Student: The target is a bacterial TerB family tellurite resistance protein: MFLNKLSNNEKNAFLELAHYIARSDNDFSDKQKAIIQTYCLEMQINNIDFNQSSFEIKSVLENFKTENSQKIILLELMALVYSDNILHDKERDVLNQIIEIFNFNPALLNVYSEWTKSILAITAQGQALLEL

The starting nanobody, numbered sequentially along the chain, is: DVQLVESGGGLVQPGGSLRLSCAASGDISRIVGTGWYRQAPGKQRELVATIYILGSTDYADSVKGRFTISRDNAKNTVYLQMNSLRPEDTAVYYCNAQKEIAPYIIEDYWGQGTLVTVSS

Tutor: The structures and binding effects are all computed estimates that experiments would have to confirm.

Student: Is the I105H design a stronger binder?

Tutor: No, it is predicted to bind about as well. Ile105 in CDR3 rests against the target's Leu120 and Thr123. Histidine hydrogen-bonds to Thr123 and the Leu120 backbone and reaches Ala124, but these bonds may merely replace ones to water. The starting design remains the running best.

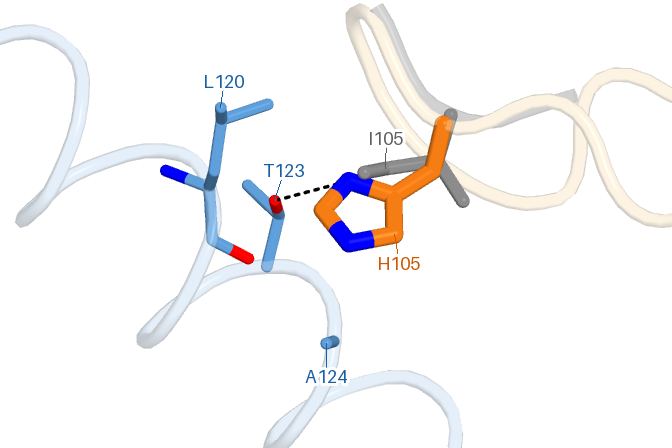
I105H beside target Leu120, Thr123 and Ala124, with the old side chain gray, the new one orange and the target's residues blue. These views use one predicted model apiece and draw its polar contacts as dashes; the text follows the consensus of the predictions, so the two can differ.

Student: Describe how the design with S56N, D58E and I106W binds compared with the running best.

Tutor: Far more weakly, by prediction. Originally, CDR2's Ser56 hydrogen-bonds to target Gln37 and Asp58 pairs with target Lys33, while CDR3's Ile106 lies against target Ala34 and Ile35. The new design has no reliable placement. Tryptophan may be too bulky, but any of the three could be responsible.

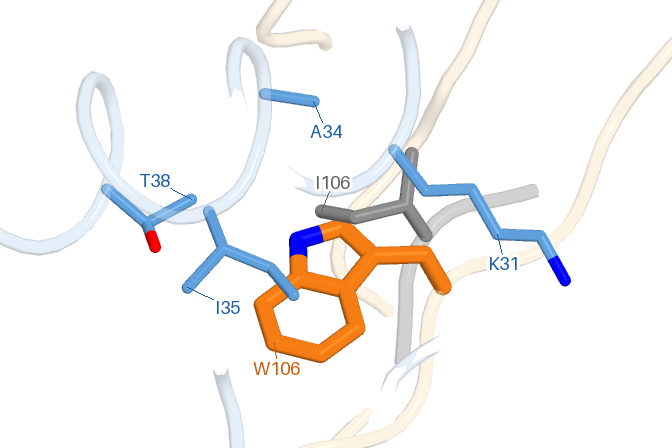
I106W with target Lys31, Ala34, Ile35 and Thr38.

Student: What is your verdict on L54F with Q98L: a help, a hindrance, or neither?

Tutor: A large predicted hindrance. Leu54 in CDR2 contacts the target's Cys40 and Leu41; Gln98 in CDR3 touches its Ala34 and hydrogen-bonds to its Asp30 backbone. The substitutions add a rigid ring and remove a polar group, but without a dependable modelled complex, their effects can't be separated.

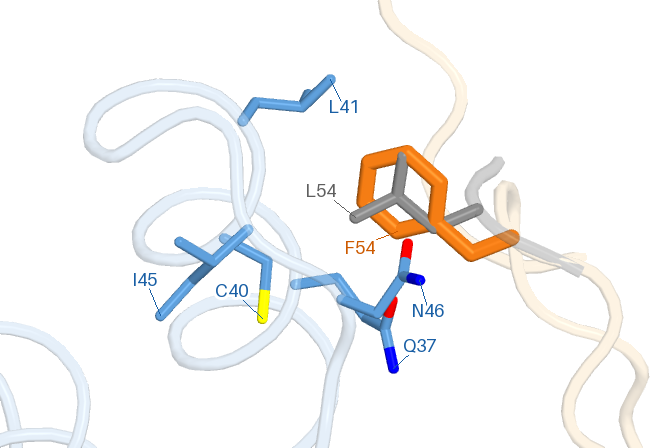
L54F with target Gln37, Cys40, Leu41, Ile45 and Asn46.

Student: How do V32L, I53L and I106T look for binding?

Tutor: Poor; predicted binding deteriorates. CDR1's residue 32 moves from target Ala34 to Gln37, Thr38 and Leu41. CDR2's residue 53 keeps target Leu41, while the smaller Thr106 loses target Ile35. The binder's Leu54 leaves its usual partners, and its framework Tyr37 loses a hydrogen bond to target Asp30, suggesting a shifted fit.

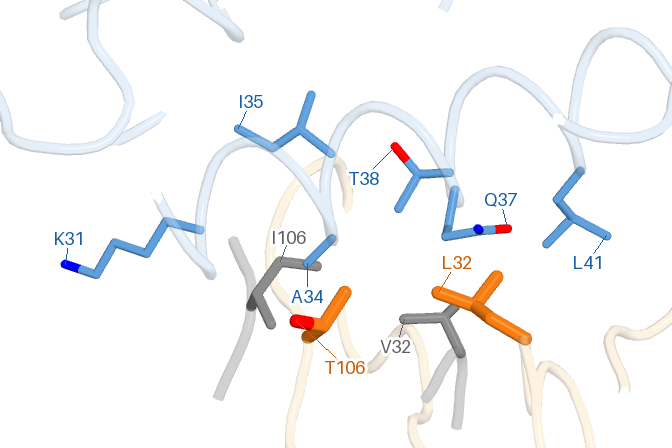
V32L and I106T with target Lys31, Ala34, Ile35, Gln37, Thr38 and Leu41.

Student: Tell me whether the design with Y52K, L54N and I106F gains or loses affinity.

Tutor: It is predicted to lose a great deal, and its position becomes uncertain. CDR2 gives up the Tyr52 ring against target Gln37 and the greasy Leu54 against target Cys40 and Leu41, while residue 106 grows. Each change could plausibly spoil the packing.

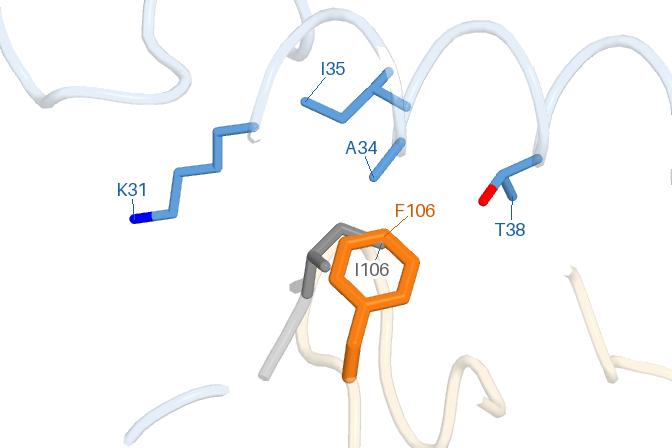
I106F with target Lys31, Ala34, Ile35 and Thr38.

Student: Does Y104F with I106F make a stronger binder?

Tutor: No, a far weaker one in the prediction, with no trustworthy arrangement. CDR3's Tyr104 sits among the target's Met1, Glu76, Ala79 and Trp115, hydrogen-bonding to Glu76. Phenylalanine lacks the hydroxyl for that bond, though bulk at 106 could equally be the trouble.

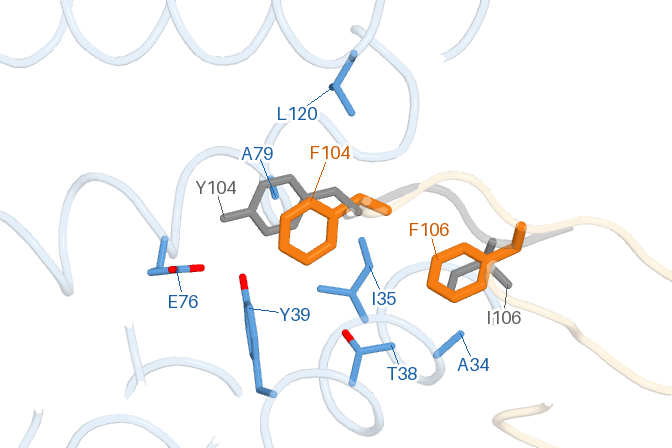
Y104F and I106F with target Ala34, Ile35, Thr38, Tyr39, Glu76, Ala79 and Leu120.

Student: How does the design with E100L, I101V and E107R compare with the running best?

Tutor: It is expected to bind more weakly. In CDR3, residues 100 and 101 keep target Thr38 and Gln127 respectively, and the previously unengaged 107 forms a salt bridge with target Glu131. The binder's Val32 loses target Ala34, but the contacts don't clearly explain the decline.

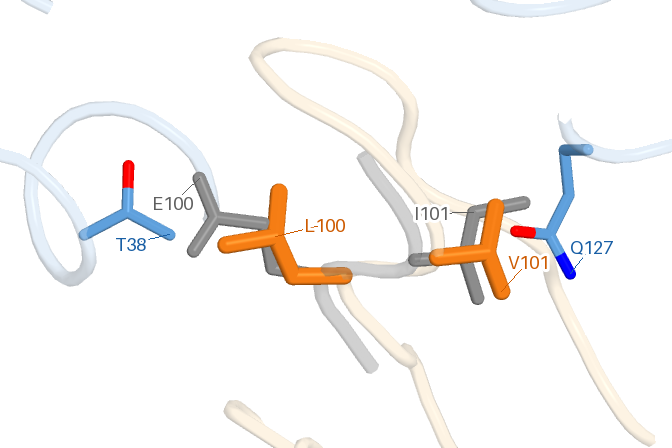
I101V and E100L with target Thr38 and Gln127.

Student: Is D58K a help, a hindrance, or neither?

Tutor: A severe hindrance, as modelled. The binder's Asp58 forms a salt bridge with target Lys33; with lysine there, no convincing complex emerges. This lone substitution probably turns attraction into repulsion.

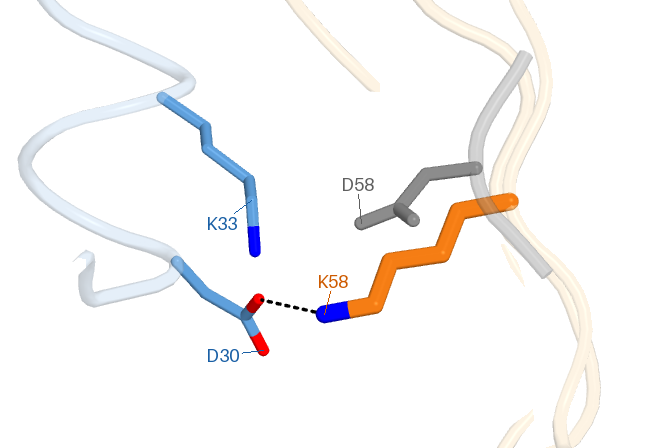
D58K with target Asp30 and Lys33.

Student: How do I53P, L54H and E100Y look?

Tutor: Very poor; predicted binding falls sharply, and the placement is unreliable. The binder's Ile53 and Leu54 normally cover target Leu41, and its Glu100 meets target Thr38. Proline may distort CDR2 and histidine makes it more polar, but the tyrosine could also contribute.

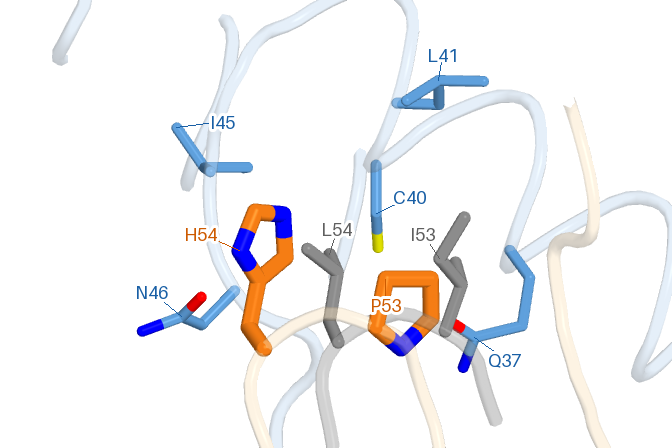
L54H and I53P with target Gln37, Cys40, Leu41, Ile45 and Asn46.

Student: Does the S56E design gain or lose affinity?

Tutor: It gains predicted affinity. The binder's Ser56 hydrogen-bonds only to target Gln37. Glutamate keeps that bond and adds one to Asn47 in a target loop, so its longer reach probably helps. This becomes the running best.

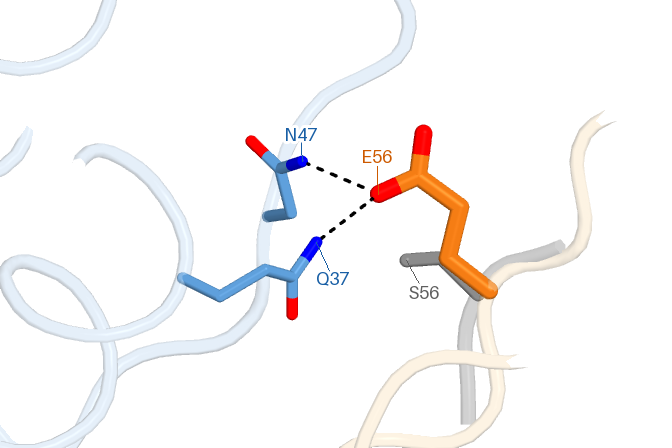
S56E with target Gln37 and Asn47.

Student: Is the design with L54Y and I101V stronger?

Tutor: No, its computed binding is about the same. Tyr54 retains target Cys40 and Leu41 and extends to Ile45 and Asn46, while Val101 still meets target Gln127. The binder's Gln98 loses its bond to the target backbone, perhaps offsetting the wider contact. Neither substitution is kept.

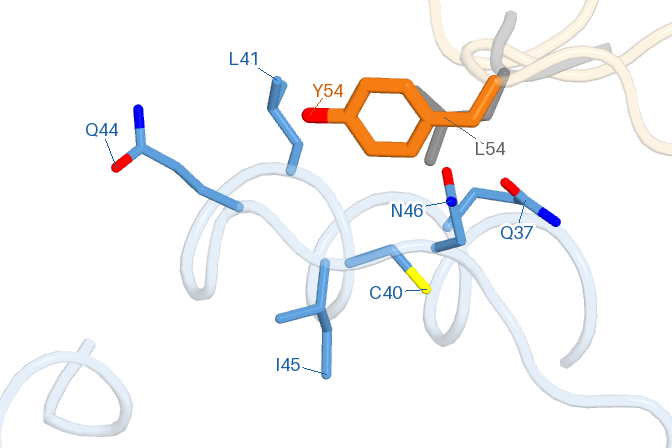
L54Y with target Gln37, Cys40, Leu41, Gln44, Ile45 and Asn46.

Student: Describe how I101Q binds relative to the running best.

Tutor: Much the same, the prediction says. Glutamine touches target Gln127 as isoleucine does, without adding a hydrogen bond, so this spot seems not to need a hydrophobic side chain.

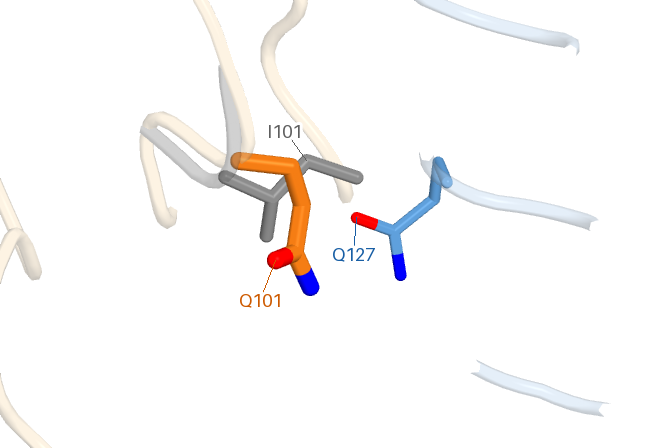
I101Q beside target Gln127.

Student: And your verdict on I101R?

Tutor: Neither a help nor a hindrance to predicted binding. Arginine also meets target Gln127, and its charge finds no partner. The running best keeps Ile101.

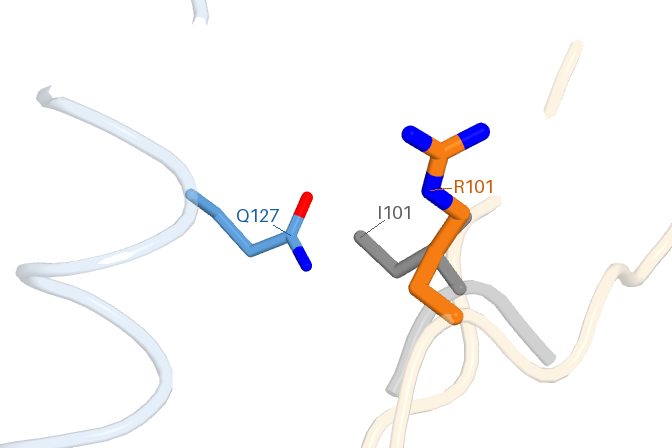
I101R beside target Gln127.

Student: How does R30G with I105T look?

Tutor: Promising: predicted binding improves, and this becomes the running best. CDR1's residue 30 has no lasting target contact before or after. Ile105 leans on target Thr123, whereas threonine only grazes it and Leu120, and the binder's Tyr104 loses a hydrogen bond to the target's Met1 backbone. The contacts don't account for the gain.

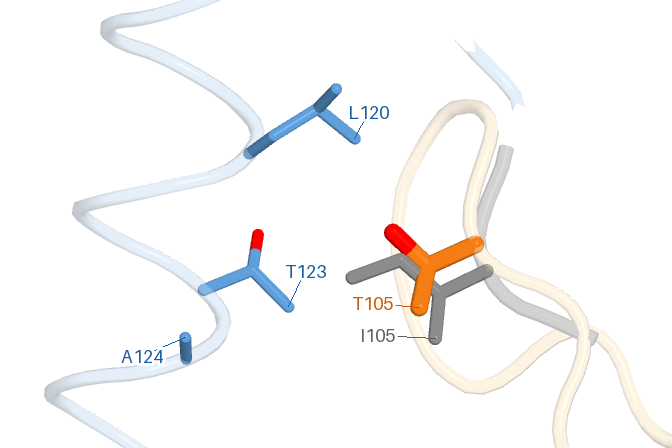
I105T with target Leu120, Thr123 and Ala124.

Student: Do Y52Q, I101T and I106W gain or lose affinity?

Tutor: Together they lose heavily in the prediction, leaving no credible binding position. Residue 101, beside target Gln127, has been tolerant, so suspicion falls on removing the ring next to target Gln37 or crowding target Ala34 and Ile35 with tryptophan.

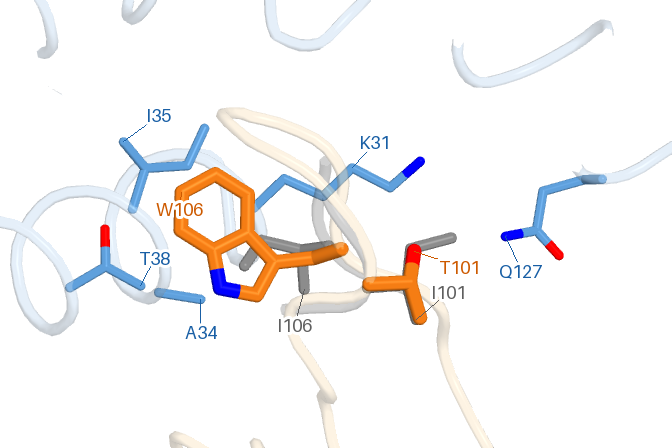
I106W and I101T, laid onto the earlier design's pose, with target Lys31, Ala34, Ile35, Thr38 and Gln127.

Student: Do V32Y, L54Y and D58T give a stronger binder?

Tutor: No, a much weaker predicted binder. Residue 32 spreads from target Thr38 to Ala34, Gln37 and Leu41, while residue 54 slips off Leu41. Thr58 loses the salt bridge to target Lys33, and the binder's Tyr37 and Gln98 lose their bonds to target Asp30. Since Tyr54 is tolerated earlier, the lost charge or the bulk at 32 seems the likelier cause.

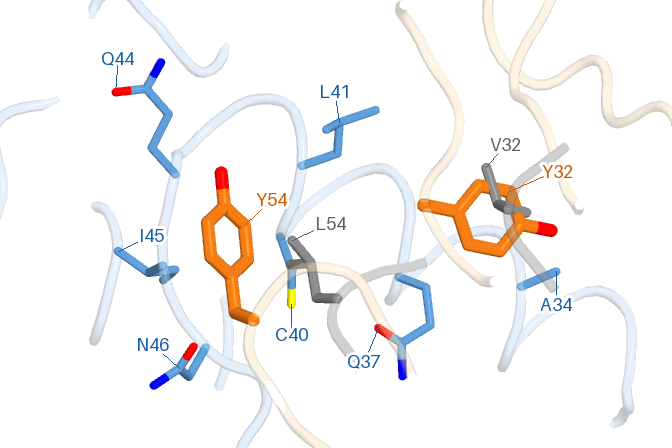
L54Y and V32Y with target Ala34, Gln37, Cys40, Leu41, Gln44, Ile45 and Asn46.

Student: How does the design with Y52W, Q98L and A102G compare?

Tutor: It is predicted to bind more tightly and becomes the running best. Trp52 extends from target Gln37 to Lys33 and Ala34. Leu98 trades the backbone bond for packing against target Asp30 and keeps Ala34, while CDR3's Gly102 nearly releases target Thr123. The binder's Tyr104 and Ile106 gain target Tyr39 and Lys31, respectively. Broader packing may explain the gain, though no substitution can be credited alone. Evidently Q98L, seen earlier with L54F, isn't always harmful.

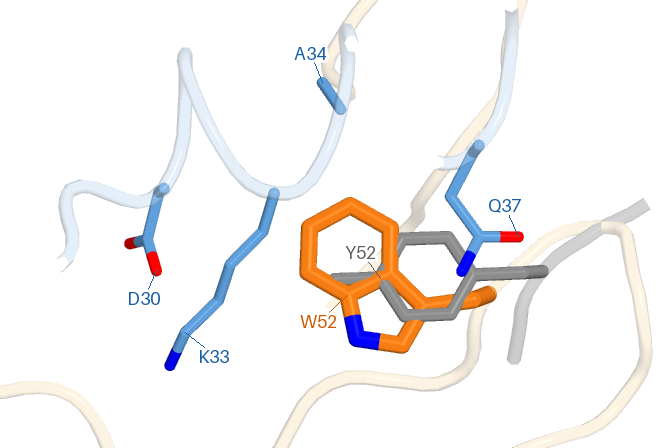
Y52W with target Asp30, Lys33, Ala34 and Gln37.

Student: Are L54T, E100V and P103Y a help or a hindrance?

Tutor: A major predicted hindrance. Thr54 keeps target Gln37 but loses Cys40 and Leu41. Val100 still touches target Thr38, and Tyr103 keeps proline's partners, target Met1 and Ile119. However, the binder's Tyr104 leaves target Met1, Glu76 and Trp115 for Thr38 and Glu42, perhaps because CDR3 loses the proline's stiffness.

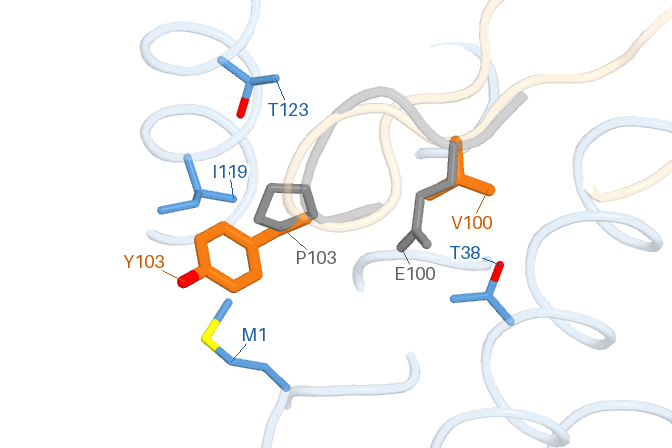
P103Y and E100V with target Met1, Thr38, Ile119 and Thr123.

Student: Which design is best overall?

Tutor: The one carrying R30G, Y52W, S56E, Q98L, A102G and I105T. It has a confidently modelled interface and is predicted to bind far better than the start: DVQLVESGGGLVQPGGSLRLSCAASGDISGIVGTGWYRQAPGKQRELVATIWILGETDYADSVKGRFTISRDNAKNTVYLQMNSLRPEDTAVYYCNALKEIGPYTIEDYWGQGTLVTVSS

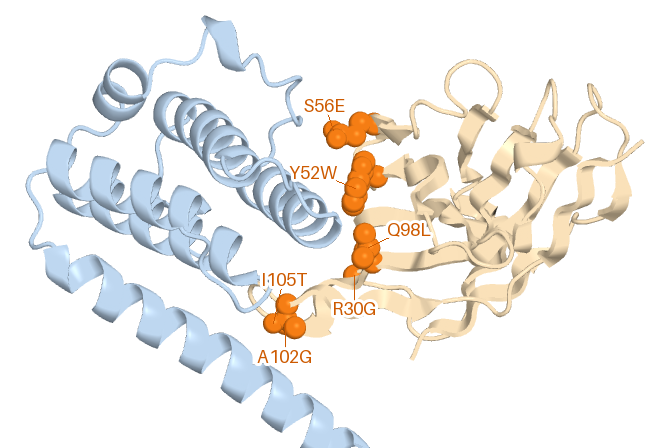
The final complex, with the target pale blue, the binder pale orange and side chains that differ from the start as orange spheres.

Student: What does this target want from a binder?

Tutor: In CDR2, the predictions favor Asp58 opposite target Lys33 and Glu56 reaching target Asn47, the clearest lessons because each position is changed alone. They also favor a broad aromatic at 52 over target Lys33, Ala34 and Gln37, and hydrophobic side chains at 53 and 54 covering target Leu41.

In CDR3, they favor Leu98 and Ile106 around target Ala34, and Pro103 followed by Tyr104, which nestles by target Trp115 and bonds to Glu76. Binder positions 101 and 105 accept polar side chains.

They argue against lysine at 58. Less certainly, since these substitutions come with others, they disfavor aromatics at 106, larger residues at 32, small polar residues at 54, and losing the ring at 52.